Mutations in a minibinder against 1-deoxy-D-xylulose-5-phosphate synthase

The target was bacterial 1-deoxy-D-xylulose-5-phosphate synthase, possibly a single domain of it.

Target sequence: MLKYIELKSGQNDQGPAWIARVKLSKSGRTVYFNGKALKRADGKGISANYFDLETGEEYWVSGVKKNAQDRHWAGAGIVWIESGVVAEYLKIIGADKIDECLLKVIADLPETEVEKFRNLENTRLA

Starting binder: QSIEELIKEGKNLLDAKLSKPEMLERLEKIREKLKAARKSIDDEKIMLEYKHVMIRISYRIMFIKQELNQ

Backbone model:
């Protein structure tokens, strides 16, 4: 599953951001990315929609937009893209090449070990 | 203050009846104290309790922020 991921905590809309292949939980409410488990917050939040199960850091996670304007709140900064998803990303946005003003190609991130989070995903939140 | 006492304070705070702005402020403060104390945890049972209370606190902070349009 291809996703846009942006760190929101302490970043003033200029935080680190990625376009990467992620794993989802069966419910789709947890995103596994870069050694992290990001849990979807219940509600209609506008500043962030996920939090890191271990640190509480807040993230914006979305699908990749066809207009290539993925930054939440029209923020700024380079977006890192895994080399293994570049071709799929270019098809989505209808482009022939990466815009190096916006994107930096990086090596694929290691797959996240989902079992690490088994005891945490069912934490009672209410 | 021990990590066990901080965890208990976090749990008690989650059950407290406070205004949303005051709850948010206190939850953010206790989360910082818990984060600072993480390295002192050497017991697996306490580590699991720490992780659970941190998840509950982090979820509540995000929920309150959404209610306050922050």
């Amino acid at each position: 599953m291809l996703k846009y991921i942006e760190l929101k905590s302490g970043q003033n809309d200029q935080g680190p951001a990625w376009i990467a292949r992620v794993k989802l939980s069966k419910s789709g409410r947890t995103v596994y990315f870069n050694g992290k488990a990001l849990k979807r917050a219940d509600g209609k939040g506008i500043s962030a929609n996920y939090f890191d199960l271990e640190t509480g850091e807040e993230y914006w996670v979305s699908g990749v937009k066809k207009n290539a304007q993925d930054r939440h709140w029209a923020g700024a900064g380079i977006v890192w893209i895994e080399s293994g998803v570049v071709a799929e990303y270019l098809k989505i946005i209808g482009a022939d090449k990466i815009d190096e003003c916006l994107l930096k190609v990086i090596a694929d991130l290691p797959e996240t070990e989902v079992e690490k989070f088994r005891n945490l995903e069912n934490t009672r939140l209410a | 203050q021990s990590i066990e006492e901080l965890i208990k304070e976090g749990k008690n705070l989650l059950d407290a009846k406070l205004s949303k702005p005051e709850m948010l402020e206190r939850l953010e403060k206790i989360r910082e104290k818990l984060k600072a104390a993480r390295k002192s945890i050497d017991d697996e049972k306490i580590m699991l309790e720490y992780k659970h209370v941190m998840i509950r606190i982090s979820y509540r902070i995000m929920f309150i922020k959404q209610e306050l349009n922050q």

Nothing was measured in a laboratory: every structure and every effect described here was a computational prediction.

1. The first step changed K to R at position 65, in the binder's third helix, where lysine formed a salt bridge with target E58. The mutant was predicted to bind less avidly than the incumbent, the starting design. It could not be placed reliably on the target. Since the charge was conserved, the shape of the cationic group may have mattered.

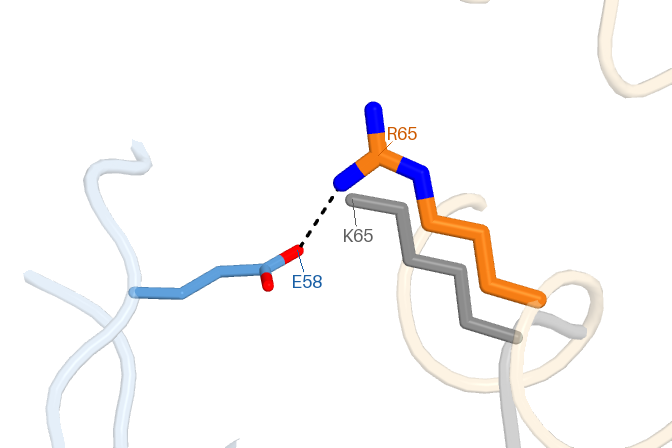
K to R at position 65 beside target E58, with the old side chain gray, the new one orange and target residues blue. Each close-up shows one of several predicted models, with close polar atoms joined by dashes; only those that persist from model to model count as bonds in the text.

2. The mutation Q to L at position 66 replaced a third-helix residue lying against target G43 and G45. Modelled in complex, the variant was seemingly a weaker binder and was dropped. Its position was uncertain, but the exposed backbone of a glycine-rich loop plausibly suited an amide better than a hydrocarbon.

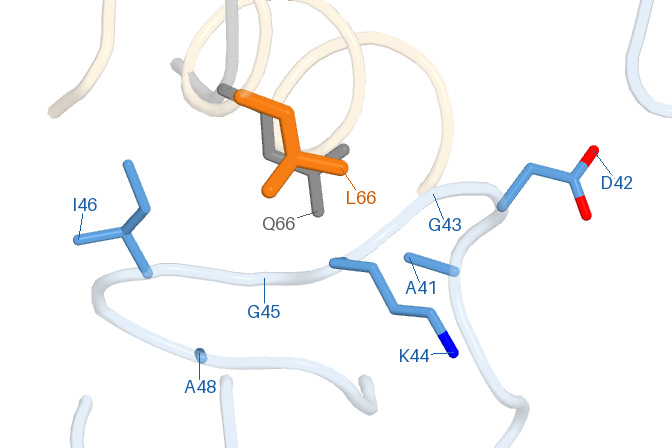
Q to L at position 66, with target A41 through I46 and A48.

3. The mutation M to D at position 62 altered a third-helix side chain nestled among target A41, A48, N49, Y50, F51 and E58. The substitution undermined the predicted interaction, and methionine stayed. No dependable arrangement emerged. A carboxylate was probably costly to bury in this partly aromatic site, especially beside another acid.

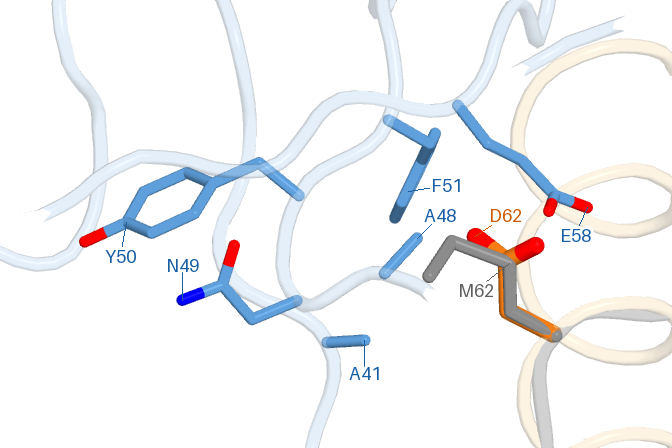
M to D at position 62, overlaid on the incumbent's pose, with target A41, Y50, F51 and E58.

4. This step combined R to D at position 31, K to I at position 51 and R to I at position 56. Binder R31, in the second helix, hydrogen-bonded to the backbone of target G56. In the third helix, K51 rested on target L120, and R56 grazed target T123 and R124. The mutations compromised predicted affinity and were discarded. The complex was too uncertain to apportion blame, although aspartate could not have donated arginine's hydrogen bond.

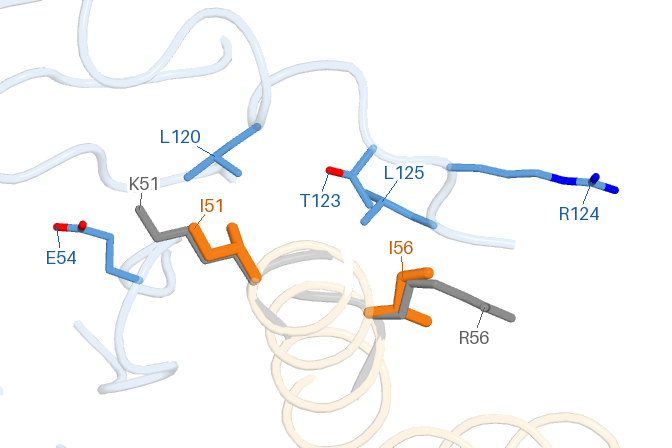
K to I at position 51 and R to I at position 56, overlaid on the incumbent's pose, with target L120, T123 and R124.

5. Next came I to L at position 61, K to R at position 65 and Q to M at position 66. Binder I61 brushed target E58, K65 paired with that same acid, and Q66 met the target's glycine-rich loop. Their computed effect was to weaken binding, so the incumbent stood. The new contacts could not be trusted, but the arginine had already been unfavorable alone and may have contributed.

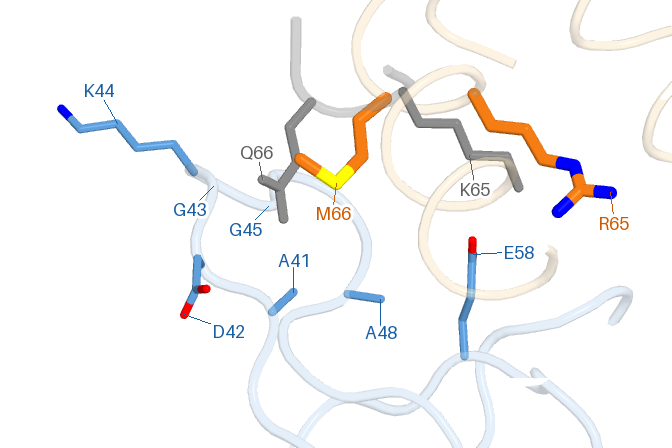
Q to M at position 66 and K to R at position 65, with target G43, G45 and E58.

6. This step joined H to L at position 52, R to N at position 56 and K to M at position 65. Binder H52 touched target L120 and hydrogen-bonded to T123, R56 skimmed the same stretch, and K65 bridged to target E58. The mutant was expected to bind less avidly and was set aside. Its geometry was unresolved. Leucine and methionine could supply neither the hydrogen bond nor the salt bridge, and either loss might have counted.

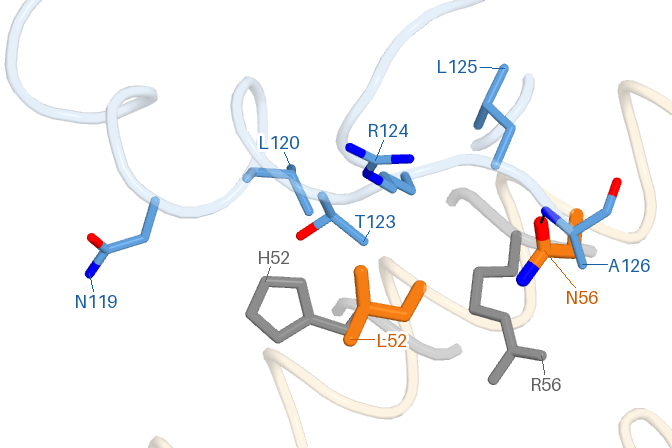
H to L at position 52 and R to N at position 56, with target L120, T123 and R124.

7. The mutation Y to I at position 59 removed a third-helix ring that hydrogen-bonded to target D42 and lay against D42, F51 and L125. In the modelled complex the variant seemed a weaker binder, and tyrosine was retained. No clear binding mode was found. The short, branched side chain probably could not span the surface the ring had covered.

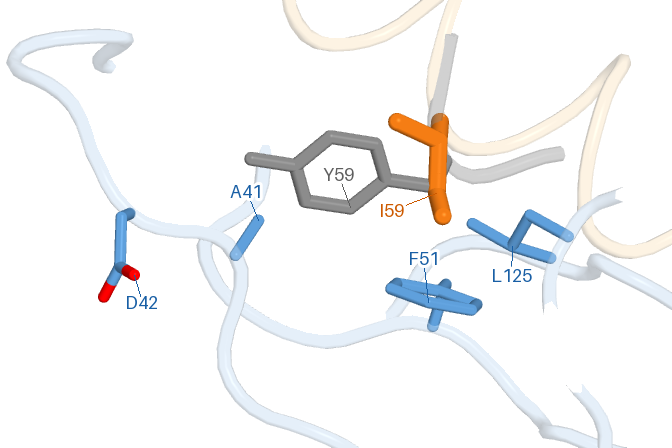
Y to I at position 59, with target A41, D42, F51 and L125.

8. The mutation I to V at position 55 trimmed a third-helix residue seated against target F51, L53, L120 and T123. With this change the predicted interaction was reinforced, and the variant became the incumbent. Valine lost target F51 but kept the other partners, while binder M54 gained contact with target T55. The smaller residue may have let the helix settle differently in this particular sequence.

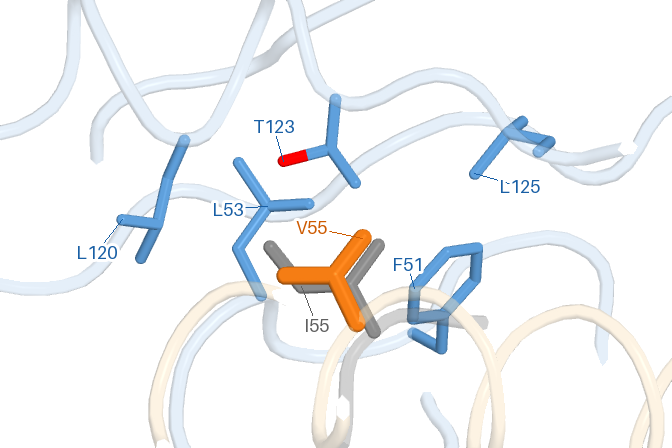
I to V at position 55, with target F51, L53, L120 and T123.

9. The mutation K to E at position 8 reversed a first-helix charge that had no lasting contact with the target. It spared predicted affinity, and the incumbent remained. Glutamate found no partner either, presumably because it lay too far from the interface.

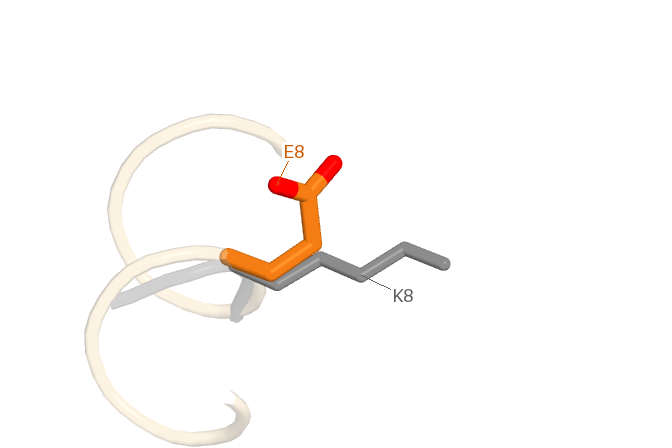
K to E at position 8, with no target residue near enough to draw.

10. The mutation R to G at position 56 deleted a side chain that, in the current incumbent, leaned on target T123. What this did to predicted binding was weaken it greatly, and arginine stayed. No credible complex was obtained. Besides giving up the contact, flexible glycine probably destabilized the main binding helix.

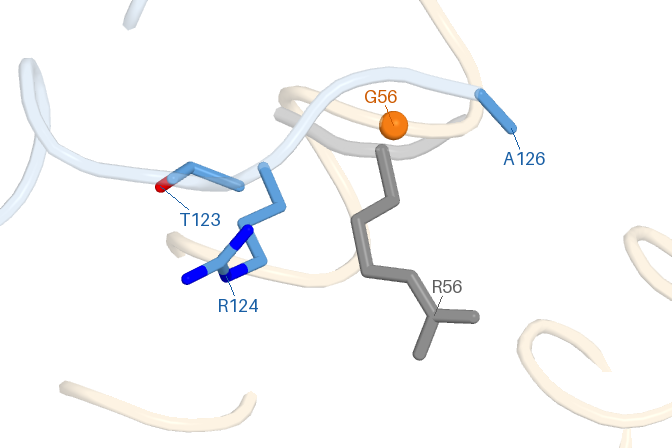
R to G at position 56, with target T123, R124 and A126.

11. The mutation F to K at position 63 replaced a third-helix ring with no consistent target partner. The mutant was predicted to bind more avidly and became the incumbent. Lysine hydrogen-bonded to the backbone of target D42, and binder V55 reached target F51, while binder Y59 lost target D42 and binder Q66 lost target G43. A flexible donor apparently suited this loop well enough to outweigh those losses.

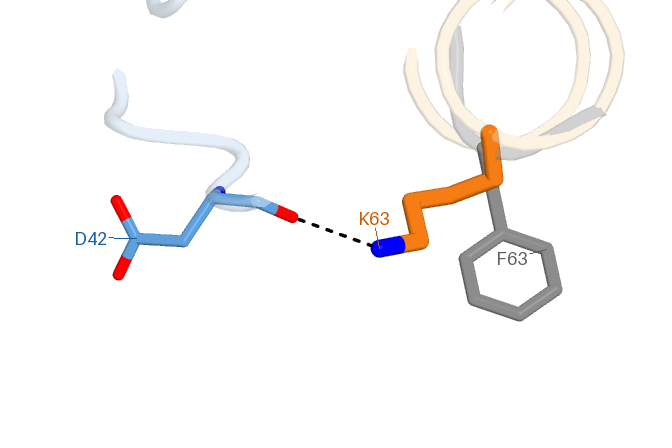
F to K at position 63, with target D42.

12. The mutation I to L at position 30 altered a second-helix residue that did not steadily engage the target. Modelled in complex, the variant was seemingly no different as a binder and was not adopted. Leucine also made no stable contact, and likely served the fold much as isoleucine had.

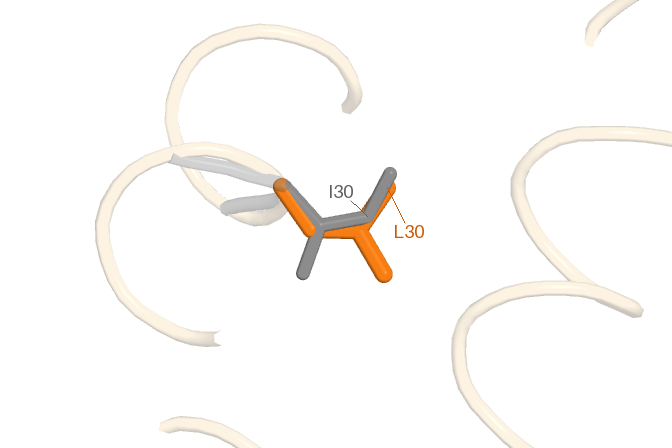
I to L at position 30, with no target residue close enough to show.

13. This step combined K to S at position 35, Y to L at position 59 and M to I at position 62. Binder K35, in the second helix, touched target T55 and hydrogen-bonded to its backbone. Binder Y59 covered target A41, F51 and L125, and M62 filled the site around target Y50 and F51. Owing to these mutations, the computed interaction was severely undermined, and the incumbent held. Without a reliable structure the cause stayed open, though losing the tyrosine echoed step 7.

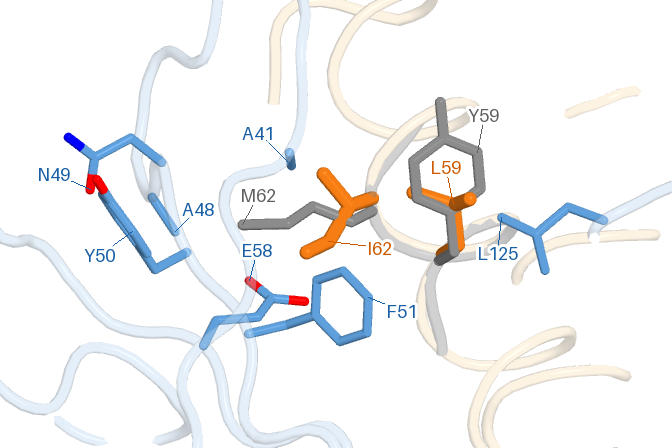
M to I at position 62 and Y to L at position 59, with target A41, Y50, F51 and L125.

14. The mutation D to K at position 15 reversed another first-helix charge lacking a regular target partner. It left predicted affinity about the same and was not kept. Lysine likewise stayed out of contact. Binder V55 slipped off target F51, apparently at little cost.

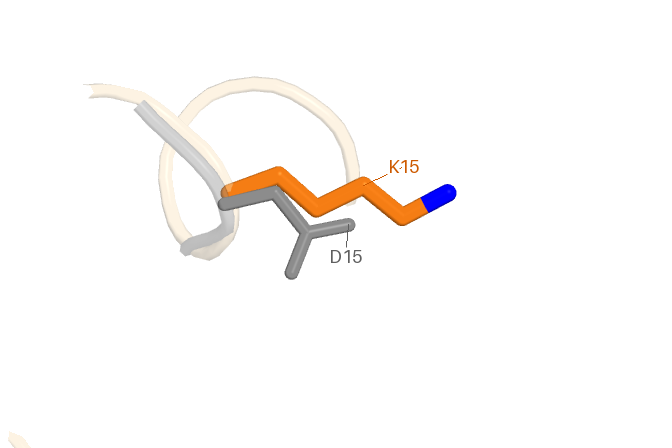
D to K at position 15, with no target residue within drawing range.

15. This step made H to R at position 52, M to A at position 62 and K to F at position 63. Binder H52 hydrogen-bonded to target T123, M62 occupied the site around target Y50 and F51, and K63 bonded to the backbone of target D42. The modelled effect was to weaken binding, and the set was rejected. Arginine bonded instead to the backbone of target N119, alanine scarcely reached target A41 and E58, and phenylalanine lay on target D42 and G43. Binder Y59 and Q66 gained hydrogen bonds to that loop, while K35 lost its packing against target T55. Emptying the methionine's site was a plausible cause, though not an isolated one.

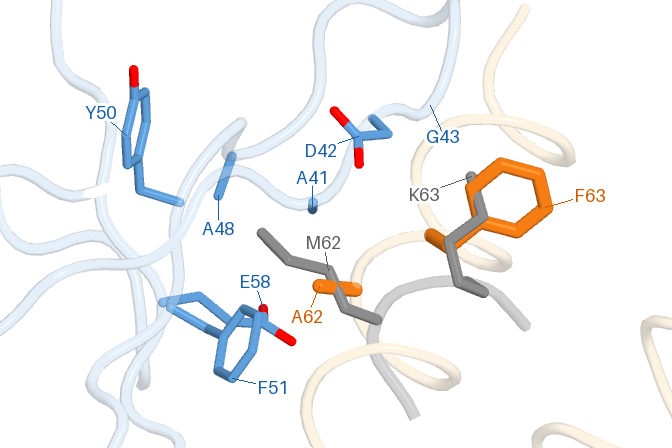
M to A at position 62 and K to F at position 63, with target A41, D42, G43, F51 and E58.

16. This step brought R to K at position 38, V to I at position 55 and M to I at position 62. Binder R38, in the second helix, had no persistent target contact. Binder V55 sat against target F51, L53, L120 and T123, and M62 lay in the site around target Y50 and F51. The mutant was predicted to bind far more avidly and became the incumbent. Binder K38 remained unengaged, I55 kept valine's partners, and I62 kept methionine's except target N49. Binder K63 shifted its hydrogen bond to the backbone of target A41, Q66 settled against target G43 and S47, and R56 left target T123. No single mutation could be credited. Since valine had been preferred in step 8, and I62 had been part of the setback in step 13, the isoleucines' value probably depended on their neighbors.

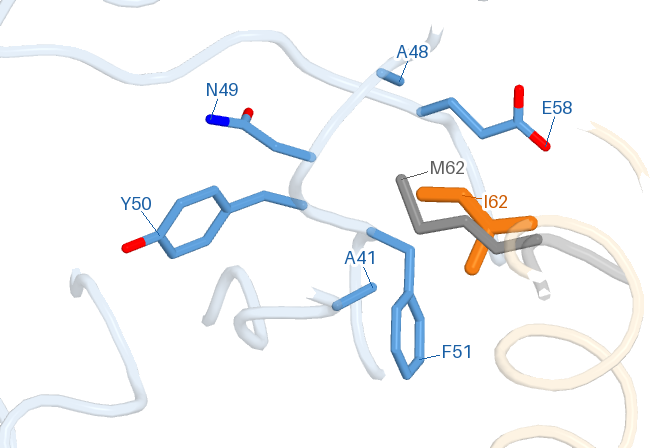
M to I at position 62, with target A41, A48, N49, Y50, F51 and E58.

This last incumbent was the best design overall, predicted to bind far better than the start. It carried R to K at position 38, M to I at position 62 and F to K at position 63, with position 55 restored to isoleucine.

Final binder: QSIEELIKEGKNLLDAKLSKPEMLERLEKIREKLKAAKKSIDDEKIMLEYKHVMIRISYRIIKIKQELNQ

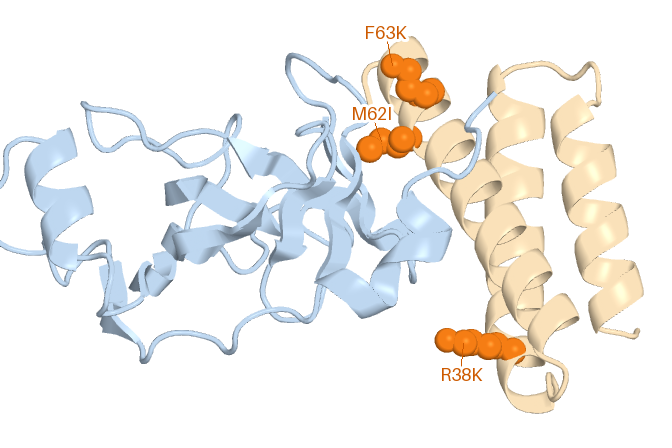
The final complex, with the target pale blue, the binder pale orange and side chains that differ from the start as orange spheres.

The predictions favored a third helix presenting nonpolar side chains around target F51: isoleucine or valine at position 55, tyrosine at 59, and isoleucine or methionine at 62. Around this core they favored polar partners, with lysine at 63 and glutamine at 66 meeting the target's loop backbone, and lysine at 65 pairing with target E58. Binder H52 on target T123, K51 on target L120, and R31 and K35 on the backbone of target G56 and T55 also persisted, although none was tested alone. The predictions disfavored aspartate at 62, glycine at 56, isoleucine at 59, leucine at 66 and even arginine at 65, while single mutations away from the interface made little difference.